User: How does an antibody grip a surface where acidic and basic side chains sit right beside small hydrophobic patches? That is the problem at this site on an ester cyclase from Bacteroidota.

Target: MDIASLNKTVVKRFNSAFMEKADLKVLPEIVADDFINHTAAKMVSSDVAGLIRFIEILHGGFSEIKVDIHEMIAEGDLVATRKTIHAVHTGMIFGHAPTGKAVTFSVMDFVKLRGGKYIAHWGQNNVMEVIGQL

Starting antibody Fv: VH: EVQLVESGGGLVQPGGSLRLSCAASGFTSNFNDIHWVRQAPGKGLEWVAYIYIDVGDADYADSVKGRFTISADTSKNTAYLQMNSLRAEDTAVYYCSRRAFLDGGGLAFAYWGQGTLVTVSS VL: DIQMTQSPSSLSASVGDRVTITCRASQAIYDFLAWYQQKPGKAPKLLIYAASNLQSGVPSRFSGSGSGTDFTLTISSLQPEDFATYYCQSTYLTYTFGQGTKVEIK

The two are predicted to dock like this:
Amino acid sequence: MDIASLNKTVVKRFNSAFMEKADLKVLPEIVADDFINHTAAKMVSSDVAGLIRFIEILHGGFSEIKVDIHEMIAEGDLVATRKTIHAVHTGMIFGHAPTGKAVTFSVMDFVKLRGGKYIAHWGQNNVMEVIGQL
Amino acid sequence: EVQLVESGGGLVQPGGSLRLSCAASGFTSNFNDIHWVRQAPGKGLEWVAYIYIDVGDADYADSVKGRFTISADTSKNTAYLQMNSLRAEDTAVYYCSRRAFLDGGGLAFAYWGQGTLVTVSS
Amino acid sequence: DIQMTQSPSSLSASVGDRVTITCRASQAIYDFLAWYQQKPGKAPKLLIYAASNLQSGVPSRFSGSGSGTDFTLTISSLQPEDFATYYCQSTYLTYTFGQGTKVEIK
């Protein structure tokens, strides 16, 4: 059994079920109770509740959300991902009325897993910069 | 304008079957979850099931698992609730509803149909 | 599973009264709570989301507060159109409704 391949599968599921579909029921299966997002956006908490709030904010302003994973590299208990998130601005977000514009968010992140569940996340992205330019 | 319209309610005997429809219109595309929420006469609201119409993923409340099946026709933007082995306690107004992700964060049932009555009577 | 307990189950009030309804979750749900109003023969209407955010088009006399397990809906000055049944709902991972609170005219 290859732990790196299993961890990559969990990260793929996080992006397809949670990021794209906002399926909150997946979280108990792939995110640990003690999960910490070390780079959480300032408006959300660093725990699972912060993940849920972030996805609610993102899906509140955007639809047709699709994640393209460009690279995924695993070593030990870490998975690094370079991805883009594609969406359409169809809802109110931070005071911006829907514009109908297609947007692209760039994301690079690392997750640490334990027993097939997320326990830590570090990332850099331009989500707030893209929203600010609407 | 967003609309949800239920149909297919009626009178049915215990052990019988009935199929409800929820037609969605006025949504700009995209996120197509449909939920069923029921309310027995004089009682509160009970979540029953959901489906993502465009991918067909579904889930059910324990009270209806194995008896109810939810399906969708993506070309019609319509969800169906097939109700089998009906019992008296399934008597209720059945609403379809759609969640909204709301500004500032939040997920709640912002869109509702007017409901369709199902009566299971021996 | 998360259980949602509302109190009171019913109350009588006069126009102009301040009305308070409470909702308790069986486990912490942070601020993932919604409030709905339902009038007889009608579908529920969303009032409050994320515990305290007022839905578009809802009058400012409605307010929500709380986090964790204890939540409150307040109507600061009851109006004739506010006589209805009110439901809280957890939106944390599941979609559990409270039993409802009927607000009746005195």
């Amino acid at each position: 059994m290859d732990i790196a391949s299993l961890n990559k599968t969990v990260v793929k599921r996080f992006n397809s079920a949670f990021m794209e579909k906002a399926d909150l029921k997946v979280l108990p299966e792939i995110v640990a109770d003690d999960f910490i997002n070390h780079t959480a956006a300032k408006m959300v908490s660093s725990d699972v509740a912060g993940l849920i709030r972030f996805i609610e904010i993102l899906h509140g302003g955007f639809s047709e959300i699709k994640v393209d994973i460009h690279e995924m590299i695993a070593e030990g208990d870490l998975v690094a991902t370079r991805k883009t998130i594609h969406a359409v601005h169809t809802g109110m977000i931070f005071g911006h009325a829907p514009t109908g514009k297609a947007v692209t968010f760039s994301v690079m992140d690392f997750v640490k897993l334990r027993g097939g569940k997320y326990i830590a996340h570090w990332g850099q992205n331009n989500v707030m910069e893209v929203i600010g330019q609407l | 304008e967003v609309q949800l319209v239920e149909s297919g309610g009626g009178l049915v005997q215990p052990g019988g079957s009935l199929r409800l429809s929820c037609a969605a219109s006025g949504f700009t595309s995209n996120f197509n979850d449909i939920h069923w929420v029921r309310q027995a006469p004089g009682k509160g609201l009970e979540w029953v099931a959901y489906i993502y119409i465009d991918v067909g993923d579904a889930d059910y409340a324990d009270s209806v698992k194995g008896r109810f099946t939810i399906s969708a026709d993506t070309s019609k933007n319509t969800a169906y609730l097939q109700m089998n082995s009906l019992r008296a306690e399934d008597t209720a107004v059945y609403y379809c509803s759609r969640r909204a992700f709301l500004d500032g964060g939040g997920l709640a049932f912002a869109y509702w149909g007017q409901g369709t009555l199902v009566t299971v009577s021996s | 599973d998360i259980q949602m307990t509302q109190s009171p189950s019913s109350l009588s009030a006069s126009v102009g009264d301040r009305v308070t309804i409470t909702c308790r979750a069986s486990q912490a749900i942070y601020d993932f709570l919604a409030w709905y109003q339902q009038k007889p023969g009608k579908a529920p209407k969303l009032l409050i989301y994320a515990a305290s955010n007022l839905q578009s088009g809802v009058p400012s006399r409605f307010s929500g507060s709380g986090s964790g397990t204890d939540f409150t809906l307040t109507i600061s000055s009851l109006q004739p159109e506010d006589f209805a049944t009110y439901y809280c709902q957890s939106t944390y991972l599941t979609y559990t409704f409270g039993q409802g609170t009927k607000v009746e005219i005195k």

Reply: It has to cover the nonpolar patches while leaving nearby charges either in water or suitably paired. All structures and outcomes here are computed predictions, untested by experiment. HC and LC mark the antibody's heavy and light chains, residues without either label belong to the target, and numbering runs sequentially along each chain.

User: What happens with HC Gly106→Asn and HC Leu107→Asn, both in CDR-H3?

Reply: This candidate is predicted to bind much more weakly than the starting design. HC Asn107 hydrogen-bonds to Glu56, where leucine packed, but position 106 loses its backbone hydrogen bond to that glutamate, and HC Gly105 loses one to Arg53. The loop may depend on glycine's flexibility or on nonpolar packing.

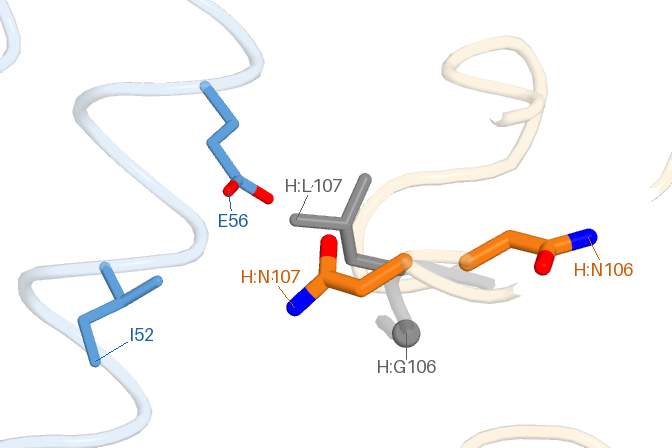
HC Gly106→Asn and HC Leu107→Asn near target Ile52 and Glu56, with old side chains gray, new ones orange and target residues blue. Each close-up shows one of several predicted models, with close polar atoms joined by dashes; some don't hold up in repeat predictions, and the text doesn't count them.

User: And HC Phe101→Trp with LC Leu93→Ala?

Reply: Predicted affinity is far lower. HC Phe101 in CDR-H3 lay against Ala22, Glu56 and His59, while LC Leu93 in CDR-L3 covered Leu24 and Pro28. The candidate has no reliable placement, so crowding by tryptophan and a gap left by alanine are only guesses.

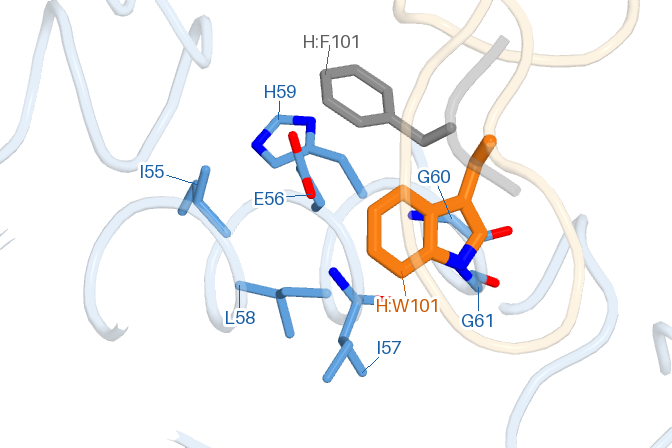
HC Phe101→Trp overlaid on the earlier pose, near target Glu56, His59 and Gly60.

User: What about LC Tyr30→Met in CDR-L1?

Reply: It underperforms badly in silico. Tyrosine rested on Ala49, and with methionine the complex's arrangement becomes uncertain. Losing that single contact does not readily explain so large a drop.

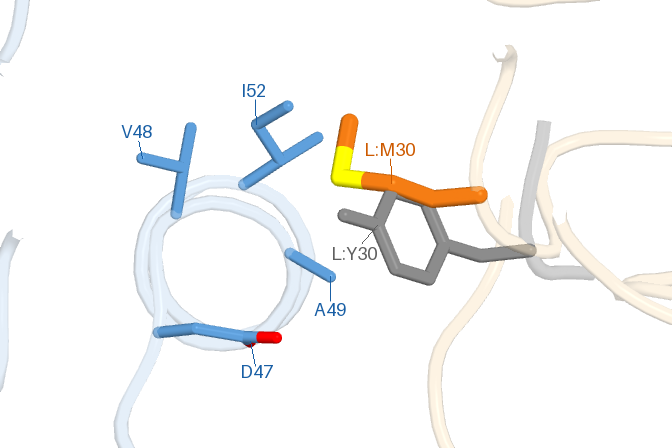
LC Tyr30→Met beside target Asp47, Val48, Ala49 and Ile52.

User: How do HC Gly104→Ala and LC Phe32→Asn fare?

Reply: The modelled interaction gets much weaker, with no dependable pose. HC Gly104 in CDR-H3 only grazed Arg53 and Ile57, whereas LC Phe32 in CDR-L1 spanned Ala49, Ile52, Arg53 and Glu56. A small amide probably cannot cover that surface, though the alanine may also contribute.

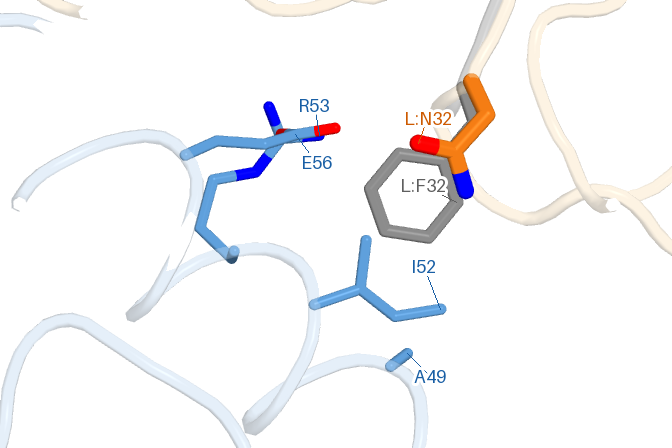
LC Phe32→Asn overlaid on the earlier pose, with target Ala49, Ile52, Arg53 and Glu56.

User: And LC Ala50→Arg, in CDR-L2?

Reply: It is far inferior by the score, so the starting design stays. Alanine just brushed Arg53. A long cation there could crowd or repel the target's arginine, but the new pose is too uncertain to tell.

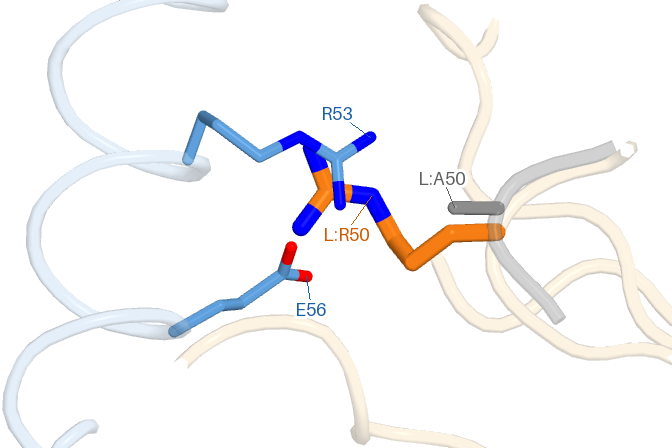
LC Ala50→Arg overlaid on the earlier pose, near target Arg53 and Glu56.

User: What do HC Leu107→Ile and LC Thr94→Asp do?

Reply: This candidate is predicted to bind more tightly and becomes the best design so far, so both replacements carry forward. Isoleucine keeps leucine's contact with Glu56 and also reaches Leu24. In CDR-L3, aspartate comes just within reach of Lys25, where threonine had no lasting contact. HC Arg99 gains hydrogen bonds to the backbone of Lys21 and Ala22, and HC Tyr50 one to Asp23, while HC Gly105 and HC Gly106 lose theirs. Neither replacement can be credited alone.

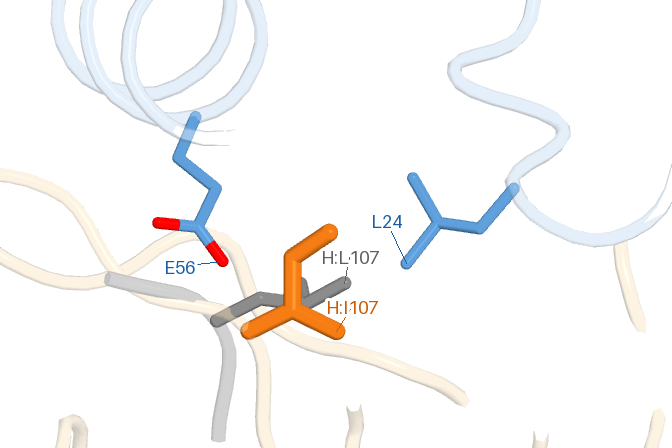
HC Leu107→Ile with target Leu24 and Glu56.

User: What about HC Val55→Asp in CDR-H2?

Reply: Predicted affinity is much higher, and the aspartate is kept. Valine hardly met Lys21, whereas aspartate forms a salt bridge with it. HC Asp57 also pairs with that lysine as HC Asp54 lets go, and HC Tyr52 hydrogen-bonds to its backbone. Two carboxylates around the lysine's positive charge plausibly account for the gain.

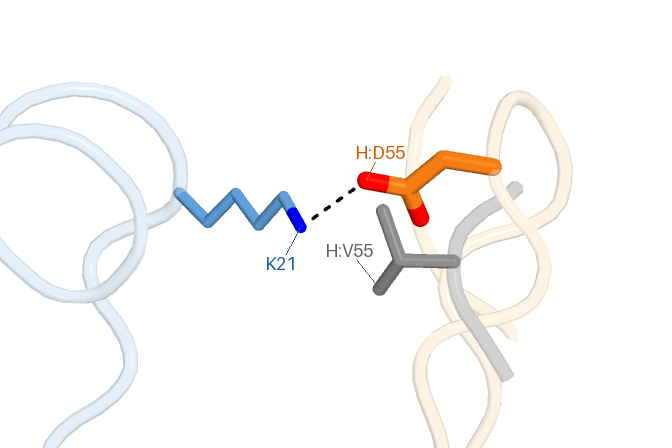
HC Val55→Asp beside target Lys21.

User: And HC Phe101→Gln?

Reply: Against the new best design so far, the modelled interaction gets far weaker. The ring packed on Ala22 and His59, but glutamine lies against Gly60 instead, and the bond from HC Tyr50 to Asp23 disappears. A flexible polar side chain seems a poor substitute for the flat ring.

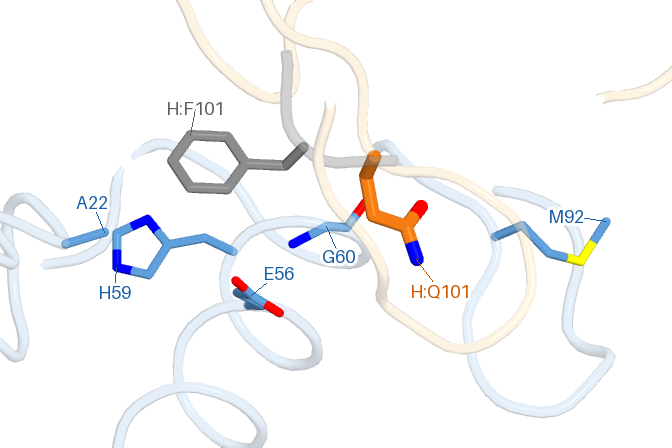
HC Phe101→Gln among target Ala22, Glu56, His59, Gly60 and Met92.

User: How about HC Phe101→Leu with LC Phe32→Trp?

Reply: The pair underperforms by a wide margin in silico. Leucine touches Glu56 and His59 but gives up Ala22. Tryptophan keeps phenylalanine's contacts and adds a hydrogen bond to Glu56, while HC Tyr52 loses its bond to the Lys21 backbone. Shape may matter more than hydrophobicity alone, though the two effects cannot be separated.

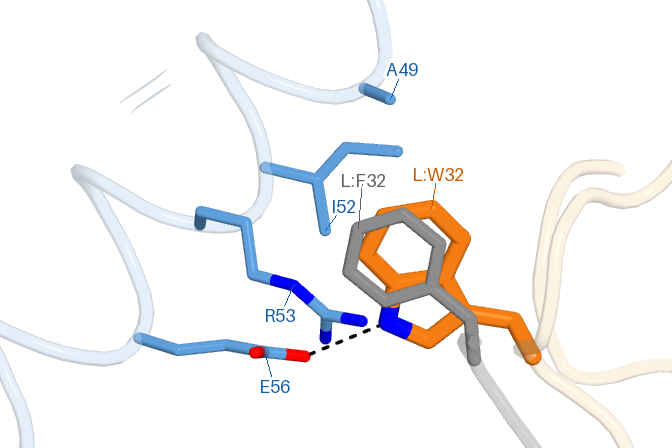
LC Phe32→Trp against target Ala49, Ile52, Arg53 and Glu56.

User: What comes of HC Asn30→Lys and HC Arg99→Glu?

Reply: They are predicted to bind much more weakly. In CDR-H1, lysine loses asparagine's contact with Glu64. In CDR-H3, glutamate loses arginine's packing on Ala22 and its hydrogen bonds to the backbone of Lys21 and Ala22. A carboxylate cannot donate hydrogen bonds to carbonyls, which makes the arginine the likelier loss.

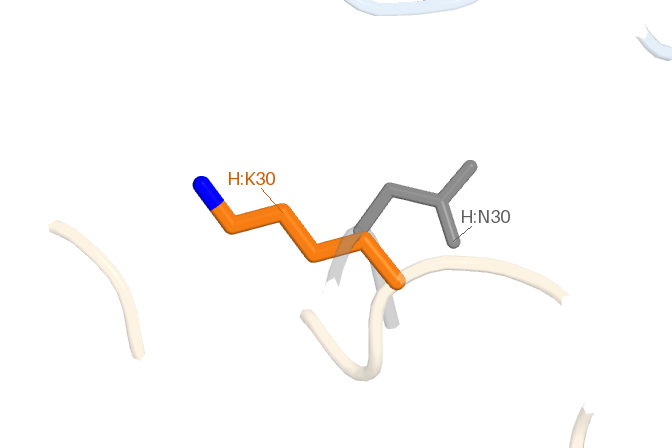
HC Asn30→Lys, with the old binder overlaid on the new pose and no target residue near enough to draw.

User: And HC Gly106→Glu?

Reply: It is inferior by the score. The backbone hydrogen bond to Glu56 is present with either residue, but the new carboxylate sits close to that like charge, and the pose shifts. Repulsion is a reasonable inference, as is a lack of room for a side chain.

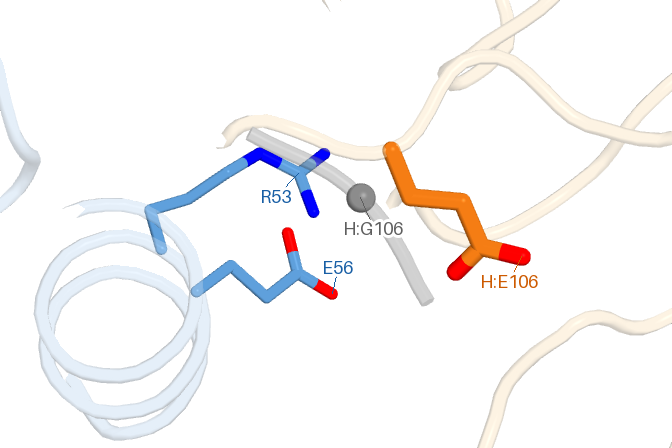
HC Gly106→Glu near target Arg53 and Glu56.

User: What about LC Tyr30→Phe with LC Thr91→Ile?

Reply: Predicted affinity is lower. Phenylalanine keeps Ala49 and adds Val48, but lacks the hydroxyl with which tyrosine hydrogen-bonds to Asp47 in the best design so far. At position 91 in CDR-L3, both residues merely skim Leu24. The missing bond may matter, although it is not tested alone.

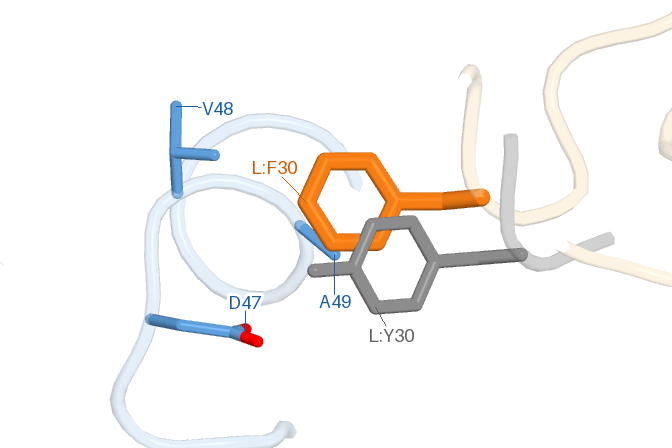
LC Tyr30→Phe with target Asp47, Val48 and Ala49.

User: How do HC Tyr50→Leu and HC Asp54→Glu, both in CDR-H2, turn out?

Reply: Together they outperform the best design so far in silico, and both are kept. Leucine gives up tyrosine's hydrogen bond to Asp23 and its packing on Lys25, and neither acid at position 54 holds a steady contact. HC Phe101 regains Glu56, but other contacts vanish, so the interface offers no clear explanation.

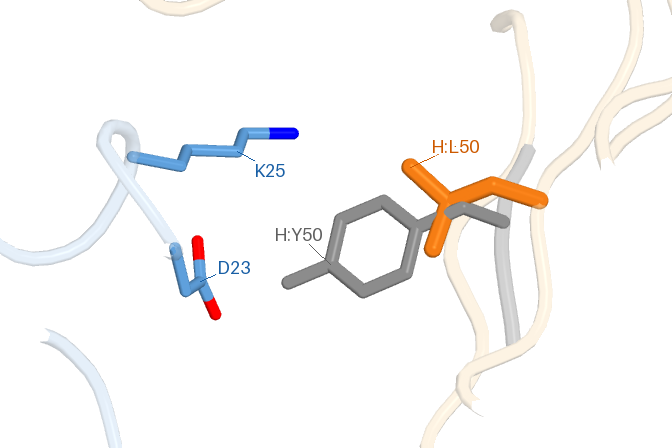
HC Tyr50→Leu near target Asp23 and Lys25.

User: And HC Asn30→Gln?

Reply: Predicted affinity is essentially unchanged, so asparagine stays. It now only grazes Ser63, and the longer amide grazes Ser63 and Glu64, suggesting that neither contributes much at this edge.

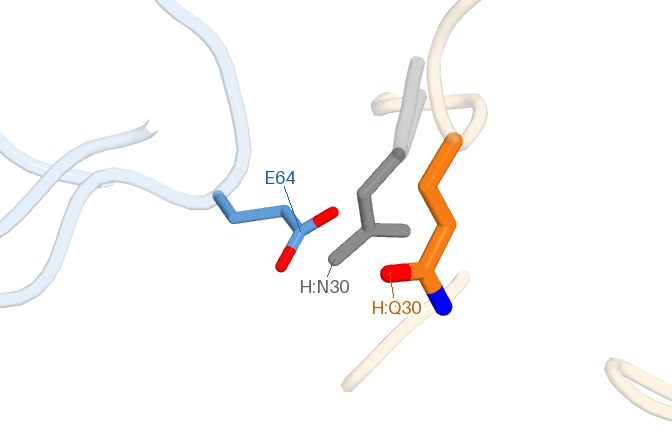
HC Asn30→Gln near target Glu64.

User: What about HC Asn30→Phe with LC Phe32→Tyr?

Reply: The modelled interaction gets much weaker. HC Phe30 makes only the same faint contact with Ser63. LC Tyr32 keeps Ile52 and Glu56 and hydrogen-bonds to the latter, but loses Ala49. LC Tyr30 also leaves Ala49, and LC Asp31 loses its salt bridge with Arg53. The added hydroxyl may displace CDR-L1, though either replacement could be responsible.

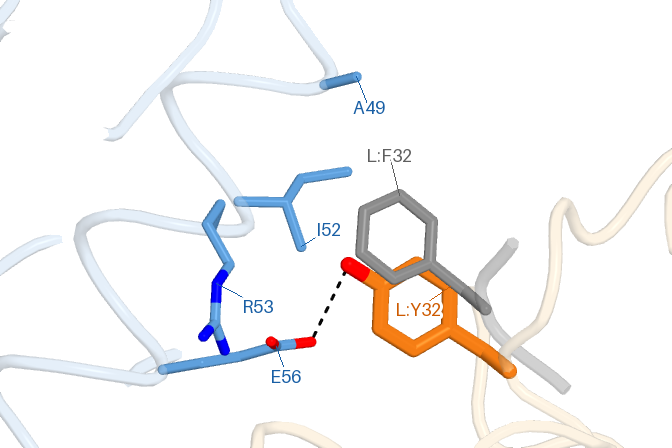
LC Phe32→Tyr with target Ala49, Ile52, Arg53 and Glu56.

User: And HC Tyr52→His with HC Gly106→Lys?

Reply: This candidate is far inferior by the score. In CDR-H2, histidine keeps tyrosine's contact with Lys21 but not Asp23. Lysine loses glycine's backbone bond to Glu56 and brings a positive charge close to Arg53. With opposite target charges flanking HC position 106, a side chain of either sign may meet repulsion.

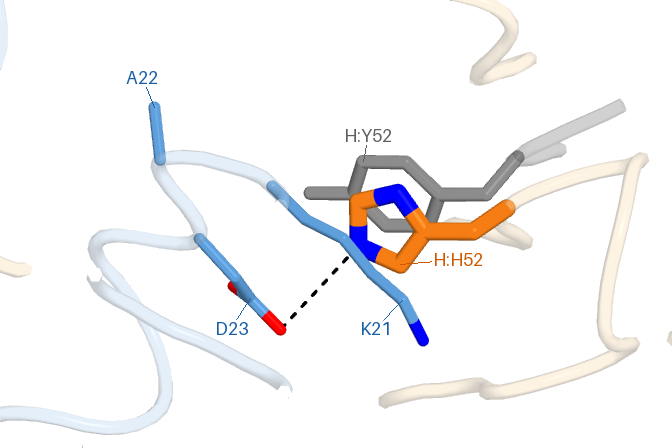
HC Tyr52→His beside target Lys21, Ala22 and Asp23.

User: What does LC Tyr30→Arg do?

Reply: It comes out about level in silico and is not kept. Arginine retains the packing on Ala49 and adds a salt bridge with Asp47 and a hydrogen bond to Ser45. Elsewhere, HC Asp59 loses its salt bridge with Lys25, which may offset those gains.

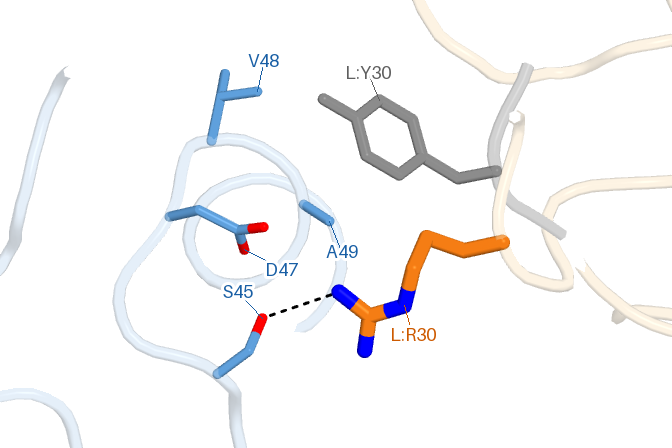
LC Tyr30→Arg with target Ser45, Asp47, Val48 and Ala49.

User: Which design is best overall?

Reply: It carries HC Tyr50→Leu, HC Asp54→Glu, HC Val55→Asp, HC Leu107→Ile and LC Thr94→Asp. It is predicted to bind much more tightly than the start, with a confidently modelled interface.

Final design: VH: EVQLVESGGGLVQPGGSLRLSCAASGFTSNFNDIHWVRQAPGKGLEWVALIYIEDGDADYADSVKGRFTISADTSKNTAYLQMNSLRAEDTAVYYCSRRAFLDGGGIAFAYWGQGTLVTVSS VL: DIQMTQSPSSLSASVGDRVTITCRASQAIYDFLAWYQQKPGKAPKLLIYAASNLQSGVPSRFSGSGSGTDFTLTISSLQPEDFATYYCQSTYLDYTFGQGTKVEIK

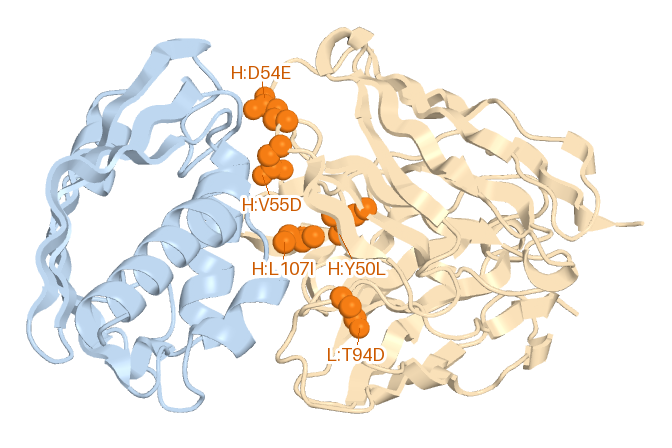
The final complex, with the target pale blue, the binder pale orange and side chains that differ from the start as orange spheres.

User: So what does this target want from a binder?

Reply: The predictions favor acidic side chains facing its basic ones: HC Asp55 and HC Asp57 at Lys21, HC Asp59 at Lys25, and LC Asp31 at Arg53. HC Asp55 has the clearest support, giving a large predicted gain on its own. HC Arg99 supplies hydrogen bonds to the backbone of Lys21 and Ala22, with HC Tyr52 packed against Lys21 and Asp23.

They also favor phenylalanine at HC 101, against Ala22, Glu56 and His59, and at LC 32, against Ala49, Ile52 and Glu56. Every candidate altering either ring fares much worse, though most carry a second replacement. Nonpolar packing from HC Ile107, LC Tyr92 and LC Leu93 covers Glu56, Ile52 and Pro28, respectively. LC 30 accepts tyrosine or arginine, both able to lie on Ala49 and donate a hydrogen bond to Asp47.

The predictions argue against adding a side chain at HC Gly106, placing arginine at LC 50 beside Arg53, or trading close packing for an extra hydrogen bond to Glu56.